Student: The target is a thiol reductase thioredoxin from a Candidatus Bathyarchaeota archaeon: MSDVLTVVDFWHERCPWCLMLDPVINELAEEYAGKIKFVKLNVLQSLGNRKLALSYGIMGTPTLVFFCAGRIVGQAVGFMPKENLKKILNDMLQRHRDCIEKSTPLEI

The starting binder is a nanobody: EVQLVESGGGVVQPGGSLRLSCAASGFTISDYNLYWYRQAAGIERELIAAISVSGITAYVDSVKGRFTISRDNSENTMYLQMNSLRAEDTGLYYCATDEYSPWGYDPSYWGQGTLVTVSS

Modelled complex:
Amino acid sequence: MSDVLTVVDFWHERCPWCLMLDPVINELAEEYAGKIKFVKLNVLQSLGNRKLALSYGIMGTPTLVFFCAGRIVGQAVGFMPKENLKKILNDMLQRHRDCIEKSTPLEI
Amino acid sequence: EVQLVESGGGVVQPGGSLRLSCAASGFTISDYNLYWYRQAAGIERELIAAISVSGITAYVDSVKGRFTISRDNSENTMYLQMNSLRAEDTGLYYCATDEYSPWGYDPSYWGQGTLVTVSS
């Protein structure tokens, strides 16, 4: 089933705190394998990526945006230690469960 | 004038320790995020450690558990304690800081660097 919480990490290679967040994200991606899909979006890689970040109102990097079936259910701005981010991920998993339980099946 | 001056580099055997200092002048470090970068011969500078205004620290995997970044705002100085040094730690070590940027661009202010050589 592809109805898993998706987390998009908006980052770029010249952002020091983005680079520091990478190992935290990698550890959590292993810990939450099967429960959360992690995707990275480099905001400097293309004009399309920059426009997408701006359309979500991204005001700086790093920013994590949480999706339920294509809809935003939360956002986390800036670097944070692993344990703080873990608390956020667990909250977003609850929001995702609520989103899925109240929604009709998506046709996208 | 904003200046950052690194010191404490030298030659050390594998497994040894060094403590690098980064003395700042022309500004108060308490308001700024601070970084250590290193540059091995033939490659670009790489970020290795960071400390925020609030004291949050972060490290790249290759130094985590061996290096400790710290700041002493009363001395206007940042430090890097390097333990269990390895040959691949050899390089020129820079301290750096940035102007505020929500997009987190490369630091705007850099020291001249202090050389660390780890040789067996």

How does it sit?

Tutor: Numbering runs sequentially along each chain, without an antibody scheme. The binder's Asn33, Tyr35, Ala50 and Ser52 surround target Trp17, while its Leu47, Ile56, Ala58 and Val60 cover target Pro16, Met20 and Phe79. In CDR3, Trp103 lies against target Val43 and Ile58 through Thr61, and Tyr105 and Asp106 meet target His12 and Arg14. All structures and binding effects here are computed predictions, not laboratory measurements.

Student: What does A50Y/D106Q do?

Tutor: It ranks worse than the parent sequence, meaning the best design so far. Binder Ala50 rests against target Trp17, where tyrosine may be too bulky. The variant cannot be placed reliably, though, and either substitution could be responsible.

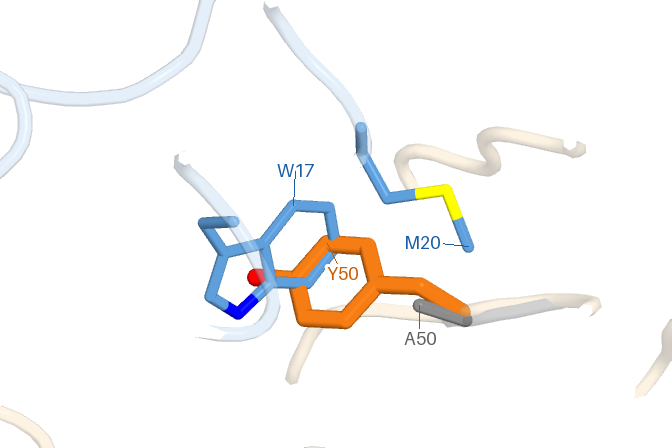
A50Y is overlaid on the parent's pose, with the old side chain gray, the new one orange, and target Trp17 and Met20 blue. In every panel, a dashed line is a polar contact in that particular model; a bond that most other predictions lack is treated as absent in the text.

Student: And I51L/G104Y?

Tutor: The predicted effect is neutral, so the parent sequence stays. Binder position 51 only grazes target Trp17 with either side chain, and Tyr104 merely brushes target His12. Small contact gains elsewhere bring no net benefit.

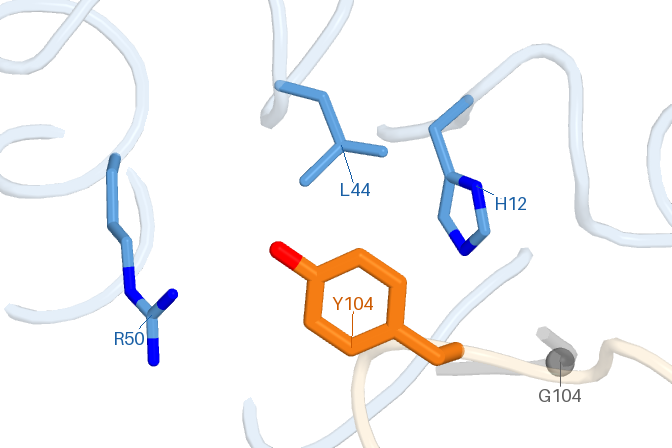
G104Y is shown near target His12, Leu44 and Arg50, with the old binder overlaid on the new pose.

Student: What about N33L/D106Q?

Tutor: This variant underperforms in silico. In the parent, Asn33 touches target Trp17 and Asp106 shares a backbone hydrogen bond with target Arg14. The new contacts are uncertain. D106Q has now appeared in two losing variants, but never alone.

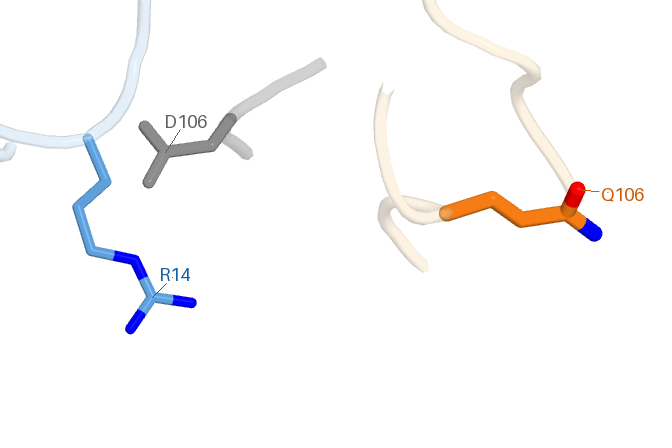
D106Q is overlaid on the parent's pose beside target Arg14.

Student: How does S52R/D106E fare?

Tutor: It comes out behind in the prediction, with no dependable pose. Glutamate preserves the binder's negative charge beside target Arg14, whereas arginine replaces a small serine against target Trp17. Crowding there is plausible but unproven.

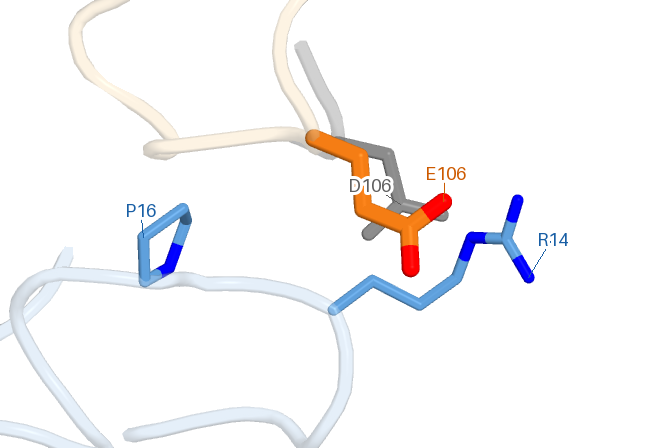
D106E is shown with target Arg14 and Pro16.

Student: And Y35F/A50L?

Tutor: The modelled interaction gets weaker. Phenylalanine lacks the hydroxyl that lets binder Tyr35 hydrogen-bond to target Trp17, and leucine adds bulk beside that same ring. Either could hurt, but the new geometry is unresolved.

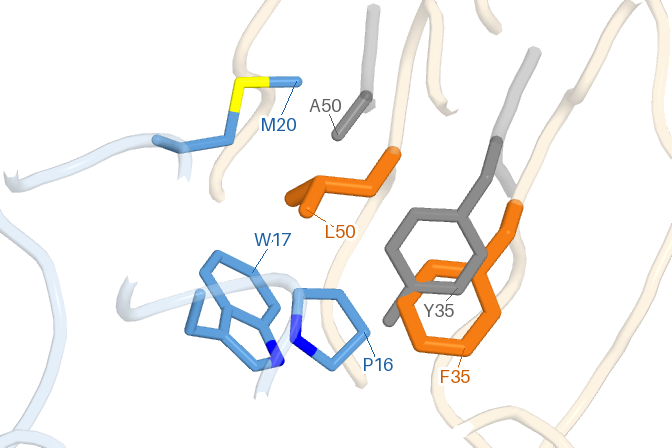
Y35F/A50L appears with target Pro16, Trp17 and Met20.

Student: What happens with Y105S/D106E?

Tutor: It ranks better and becomes the parent sequence. Binder Tyr105 leans on target His12, whereas Ser105 only skims target Arg14 and Pro16. Glu106 keeps aspartate's packing and backbone hydrogen bond with target Arg14. These contacts do not explain the gain, though a smaller side chain or a longer acid might let the loop settle more comfortably.

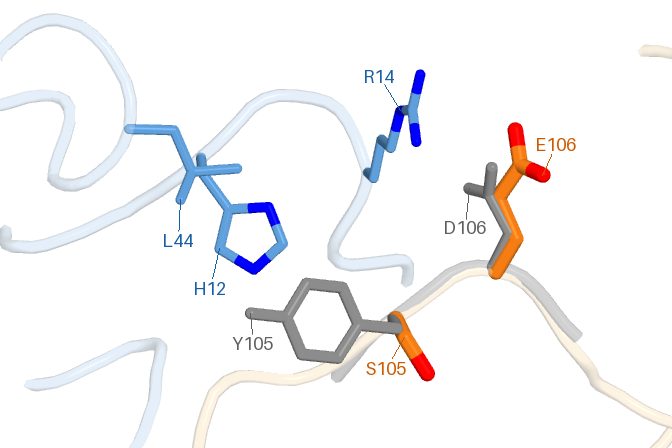
Y105S/D106E appears with target His12, Arg14 and Leu44.

Student: From there, what does G104D/S105I do?

Tutor: The predicted effect is negative. Binder Gly104 and Ser105 make little target contact, and the variant has no trustworthy placement. Replacing flexible glycine and adding a branched neighbour may restrict the loop.

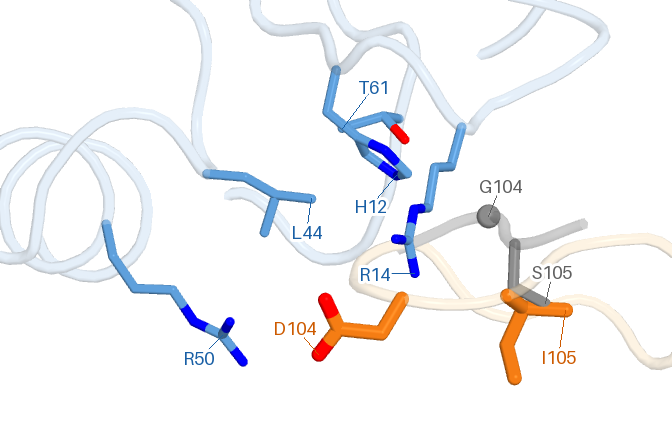
G104D/S105I is overlaid on the parent's pose near target His12, Arg14, Leu44, Arg50 and Thr61.

Student: And W103F/S105I?

Tutor: It ranks far worse. Binder Trp103 covers a hydrophobic patch formed by target Val43, Leu54 and Ile58. Phenylalanine may fit it poorly, but the pose is uncertain and S105I could share the blame.

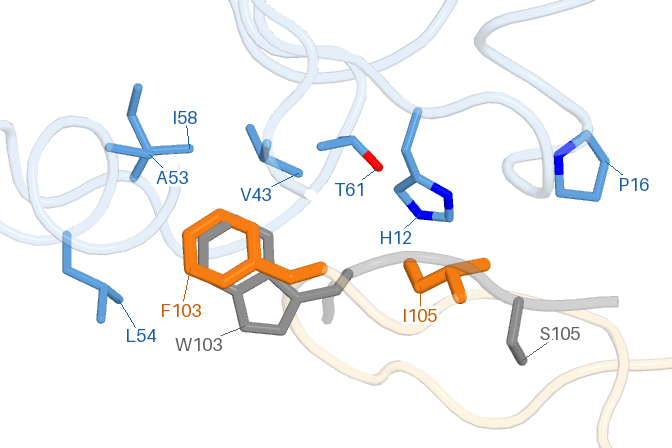
W103F/S105I is shown with target residues including Val43, Ala53, Leu54 and Ile58.

Student: What about A50E/P107L?

Tutor: It falls far behind in the prediction, without a settled pose. Replacing binder Ala50 could bury a charge against target Trp17, which is costly without a partner. Binder Pro107 hardly reaches target Pro16, but its rigidity may shape CDR3.

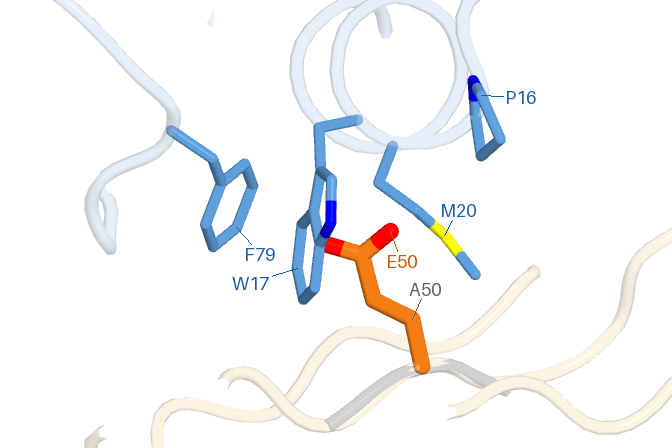
A50E is overlaid on the parent's pose among target Pro16, Trp17, Met20 and Phe79.

Student: How does I56V/E106K compare?

Tutor: It underperforms in silico. Valine shortens a binder side chain that reaches target Phe79 and Pro81, while lysine puts a positive charge beside target Arg14. Lost packing and repulsion are both inferences, since the new contacts are unclear.

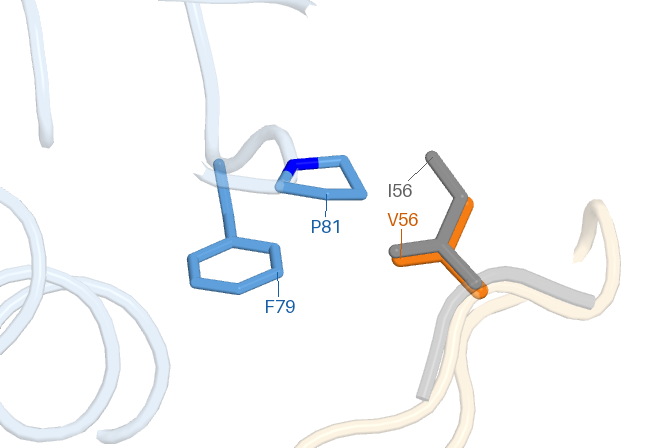
I56V is shown with target Phe79 and Pro81.

Student: And A58D/S105D?

Tutor: The modelled interaction gets much weaker, and no reliable arrangement emerges. Binder Ala58 sits against target Met20 and Phe79, a greasy surface that probably suits aspartate poorly. The contribution of S105D cannot be separated.

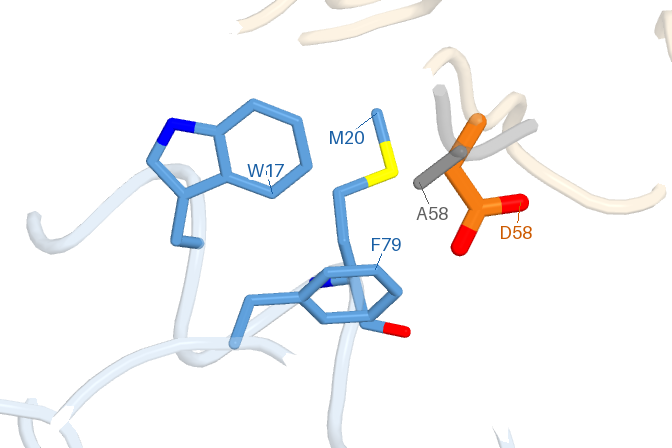
A58D appears with target Trp17, Met20 and Phe79.

Student: What does N33D/G104E do?

Tutor: It comes out ahead in the prediction, and both substitutions carry forward. Binder Asp33 keeps asparagine's contact with target Trp17 and adds a hydrogen bond, fitting for a carboxylate near an indole NH. Glu104 only brushes target His12. Elsewhere, the binder gains contacts with target Leu19, Met20 and Met59, while CDR3 loses its hydrogen bonds to target Thr61. The new bond may help, but neither substitution is isolated.

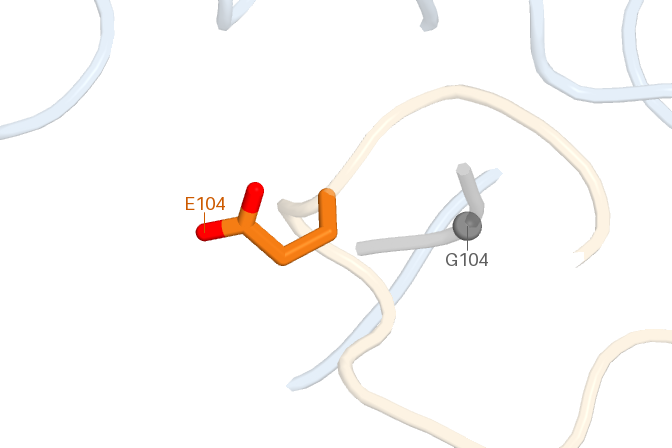
G104E is shown with the old binder overlaid on the new pose and no target residue close enough to draw.

Student: And P102G/W103L?

Tutor: This variant outperforms in silico by a wide margin and becomes the parent sequence. Binder Gly102 gives up proline's packing against target Met59 and Gly60 and its backbone hydrogen bond to target His12. Leu103 keeps tryptophan's contacts with target Val43, Ala53, Leu54 and Ile58, and adds a backbone-to-backbone hydrogen bond with target Met59. In this design, binder Glu104 and Glu106 also form salt bridges with target Arg50 and Arg14, respectively. A flexible glycine and a smaller hydrophobic anchor may together let the whole loop seat better.

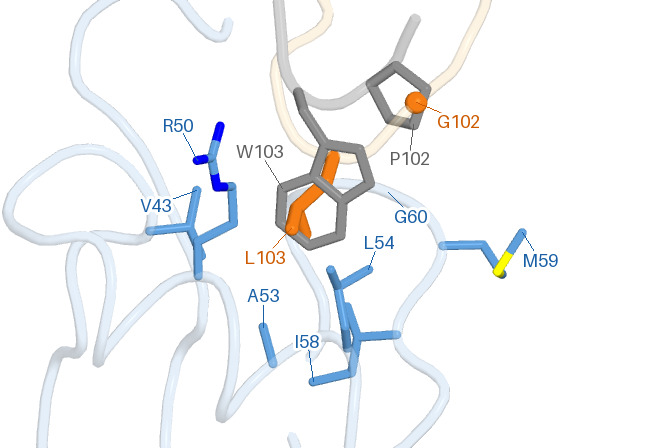
P102G/W103L appears with target residues including Val43, Leu54, Ile58 and Met59.

Student: What about G102I/E104S?

Tutor: The predicted effect is strongly negative. Binder Ile102 gains contact with target Leu54 and Met59, but Ser104 loses glutamate's salt bridge to target Arg50 and its contact with target Leu44. Added hydrophobic contact apparently cannot make up for losing the acid, the glycine, or both.

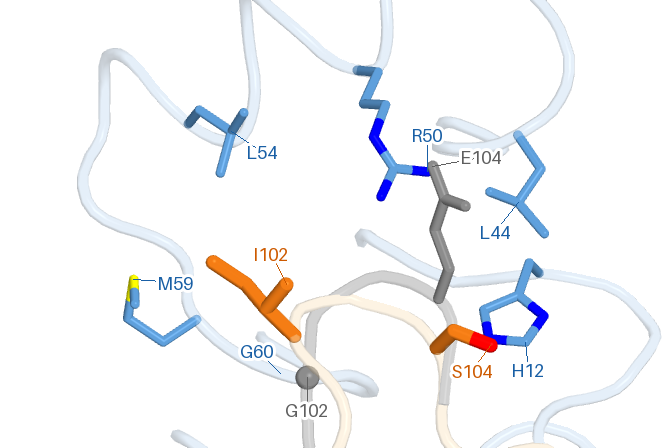
G102I/E104S appears with target residues including Leu44, Arg50, Leu54 and Met59.

Student: How does G102L/E106H fare?

Tutor: It ranks worse. Binder Leu102 now rests against target Met59, but Leu103 loses its backbone bond to that residue. His106 still touches target Arg14, with a hydrogen bond replacing the salt bridge. Either loss could outweigh the extra packing.

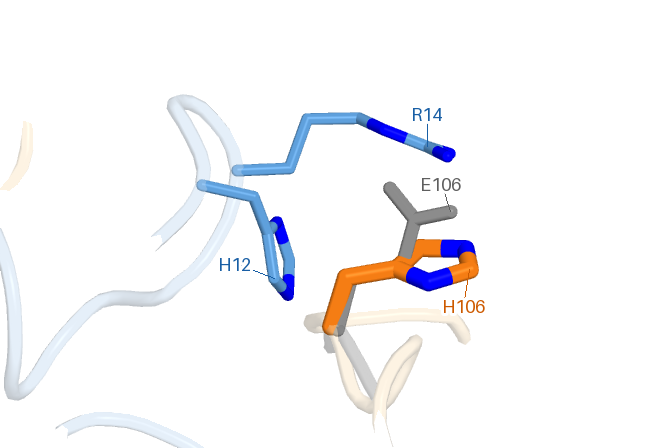
E106H is shown with target His12 and Arg14.

Student: And D33F/E104N?

Tutor: It underperforms badly in silico and cannot be positioned with confidence. Phenylalanine cannot reproduce binder Asp33's hydrogen bond to target Trp17, and neutral asparagine cannot form Glu104's salt bridge with target Arg50. Both may matter.

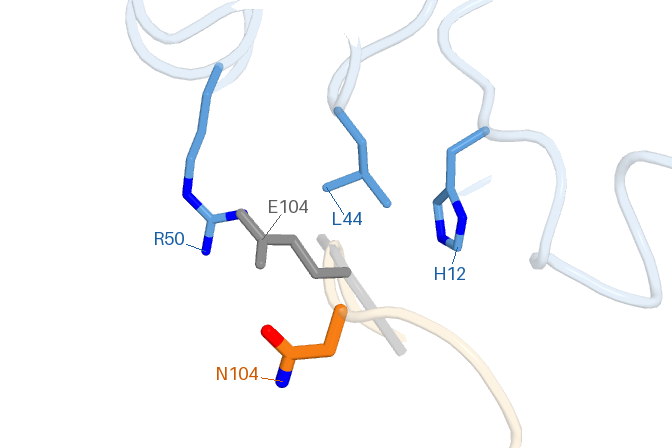
E104N is shown with target His12, Leu44 and Arg50.

Student: What happens with Y59M/P107G?

Tutor: It comes out far behind in the prediction. Binder position 59 only grazes target Met20 either way, while Gly107 loses the contact that proline now makes with target Pro16. Backbone bonds from binder Leu103 and Ser105 to target Met59 and His12 also disappear, despite some new packing. Proline may brace the loop, although Y59M could contribute.

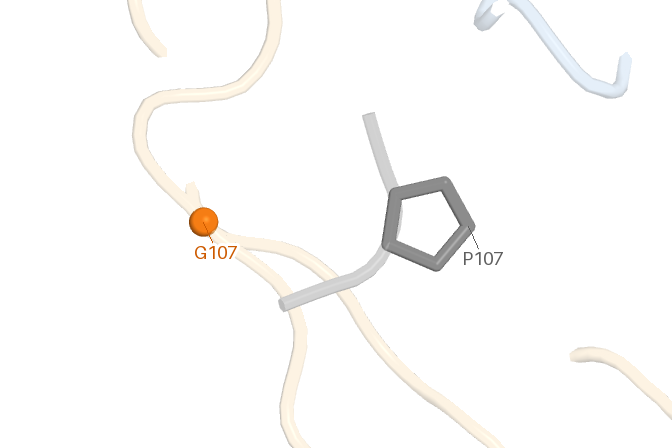
P107G is shown with the old binder overlaid on the new pose and no target residue near enough to draw.

Student: What about A58D/G102Q?

Tutor: It ranks far worse, with an unresolved pose. Aspartate again replaces the binder's alanine against target Met20 and Phe79, reinforcing the suspicion that charge is unwelcome there. Losing binder Gly102 may add to the cost.

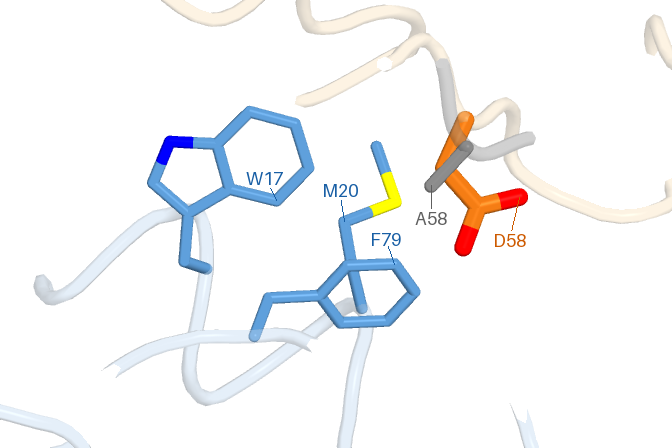
A58D is shown beside target Trp17, Met20 and Phe79.

Student: And G102Q/L103I?

Tutor: The modelled interaction gets weaker. Binder Gln102, like glycine, makes little contact. Ile103 keeps the backbone bond with target Met59 and touches target Val43 and Ile58, but loses Ala53 and Leu54. Branching closer to the backbone may cover this patch less well, though G102Q clouds the comparison.

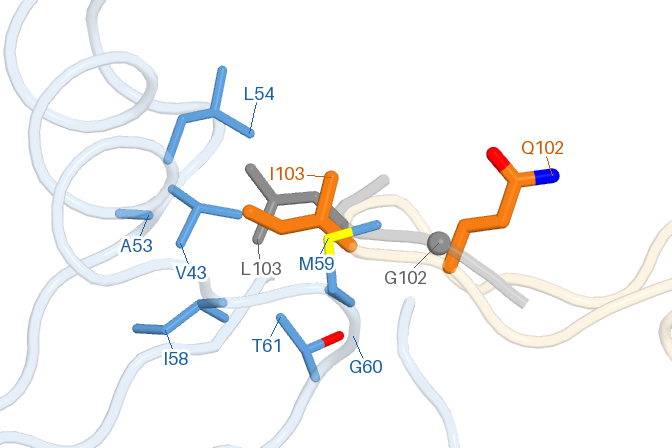
G102Q/L103I appears with target residues including Val43, Ala53, Leu54, Ile58 and Met59.

Student: Which design is best overall?

Tutor: The one carrying N33D/P102G/W103L/G104E/Y105S/D106E ranks far better than the start and has a confidently predicted interface: EVQLVESGGGVVQPGGSLRLSCAASGFTISDYDLYWYRQAAGIERELIAAISVSGITAYVDSVKGRFTISRDNSENTMYLQMNSLRAEDTGLYYCATDEYSGLESEPSYWGQGTLVTVSS

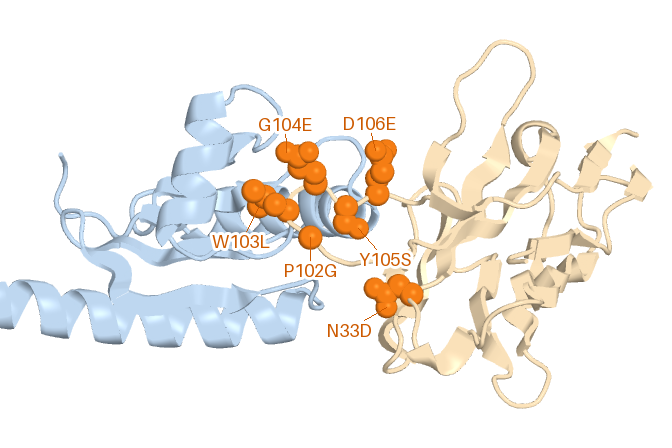
The final complex shows the target in pale blue, the binder in pale orange, and side chains that differ from the start as orange spheres.

Student: So what does this target want from a binder?

Tutor: Around target Trp17, the predictions favor a hydrogen-bonding Asp33, an aromatic Tyr35 and small residues at binder positions 50 and 52. Nonpolar binder Leu47, Ile56, Ala58 and Val60 cover the neighbouring surface of target Pro16, Leu19, Met20 and Phe79.

In CDR3, they favor flexible Gly102 beside Leu103, which covers target Val43, Ala53, Leu54 and Ile58 and bonds to the backbone of target Met59. Binder Glu104 and Glu106 pair with target Arg50 and Arg14, Ser105 offers its backbone to target His12, and Pro107 meets target Pro16.

They disfavor variants with bulk at binder positions 50, 52 or 102, acids at 50 or 58, or loss of the loop's glutamates or Pro107. Because the substitutions come in pairs, each single-position preference remains an inference.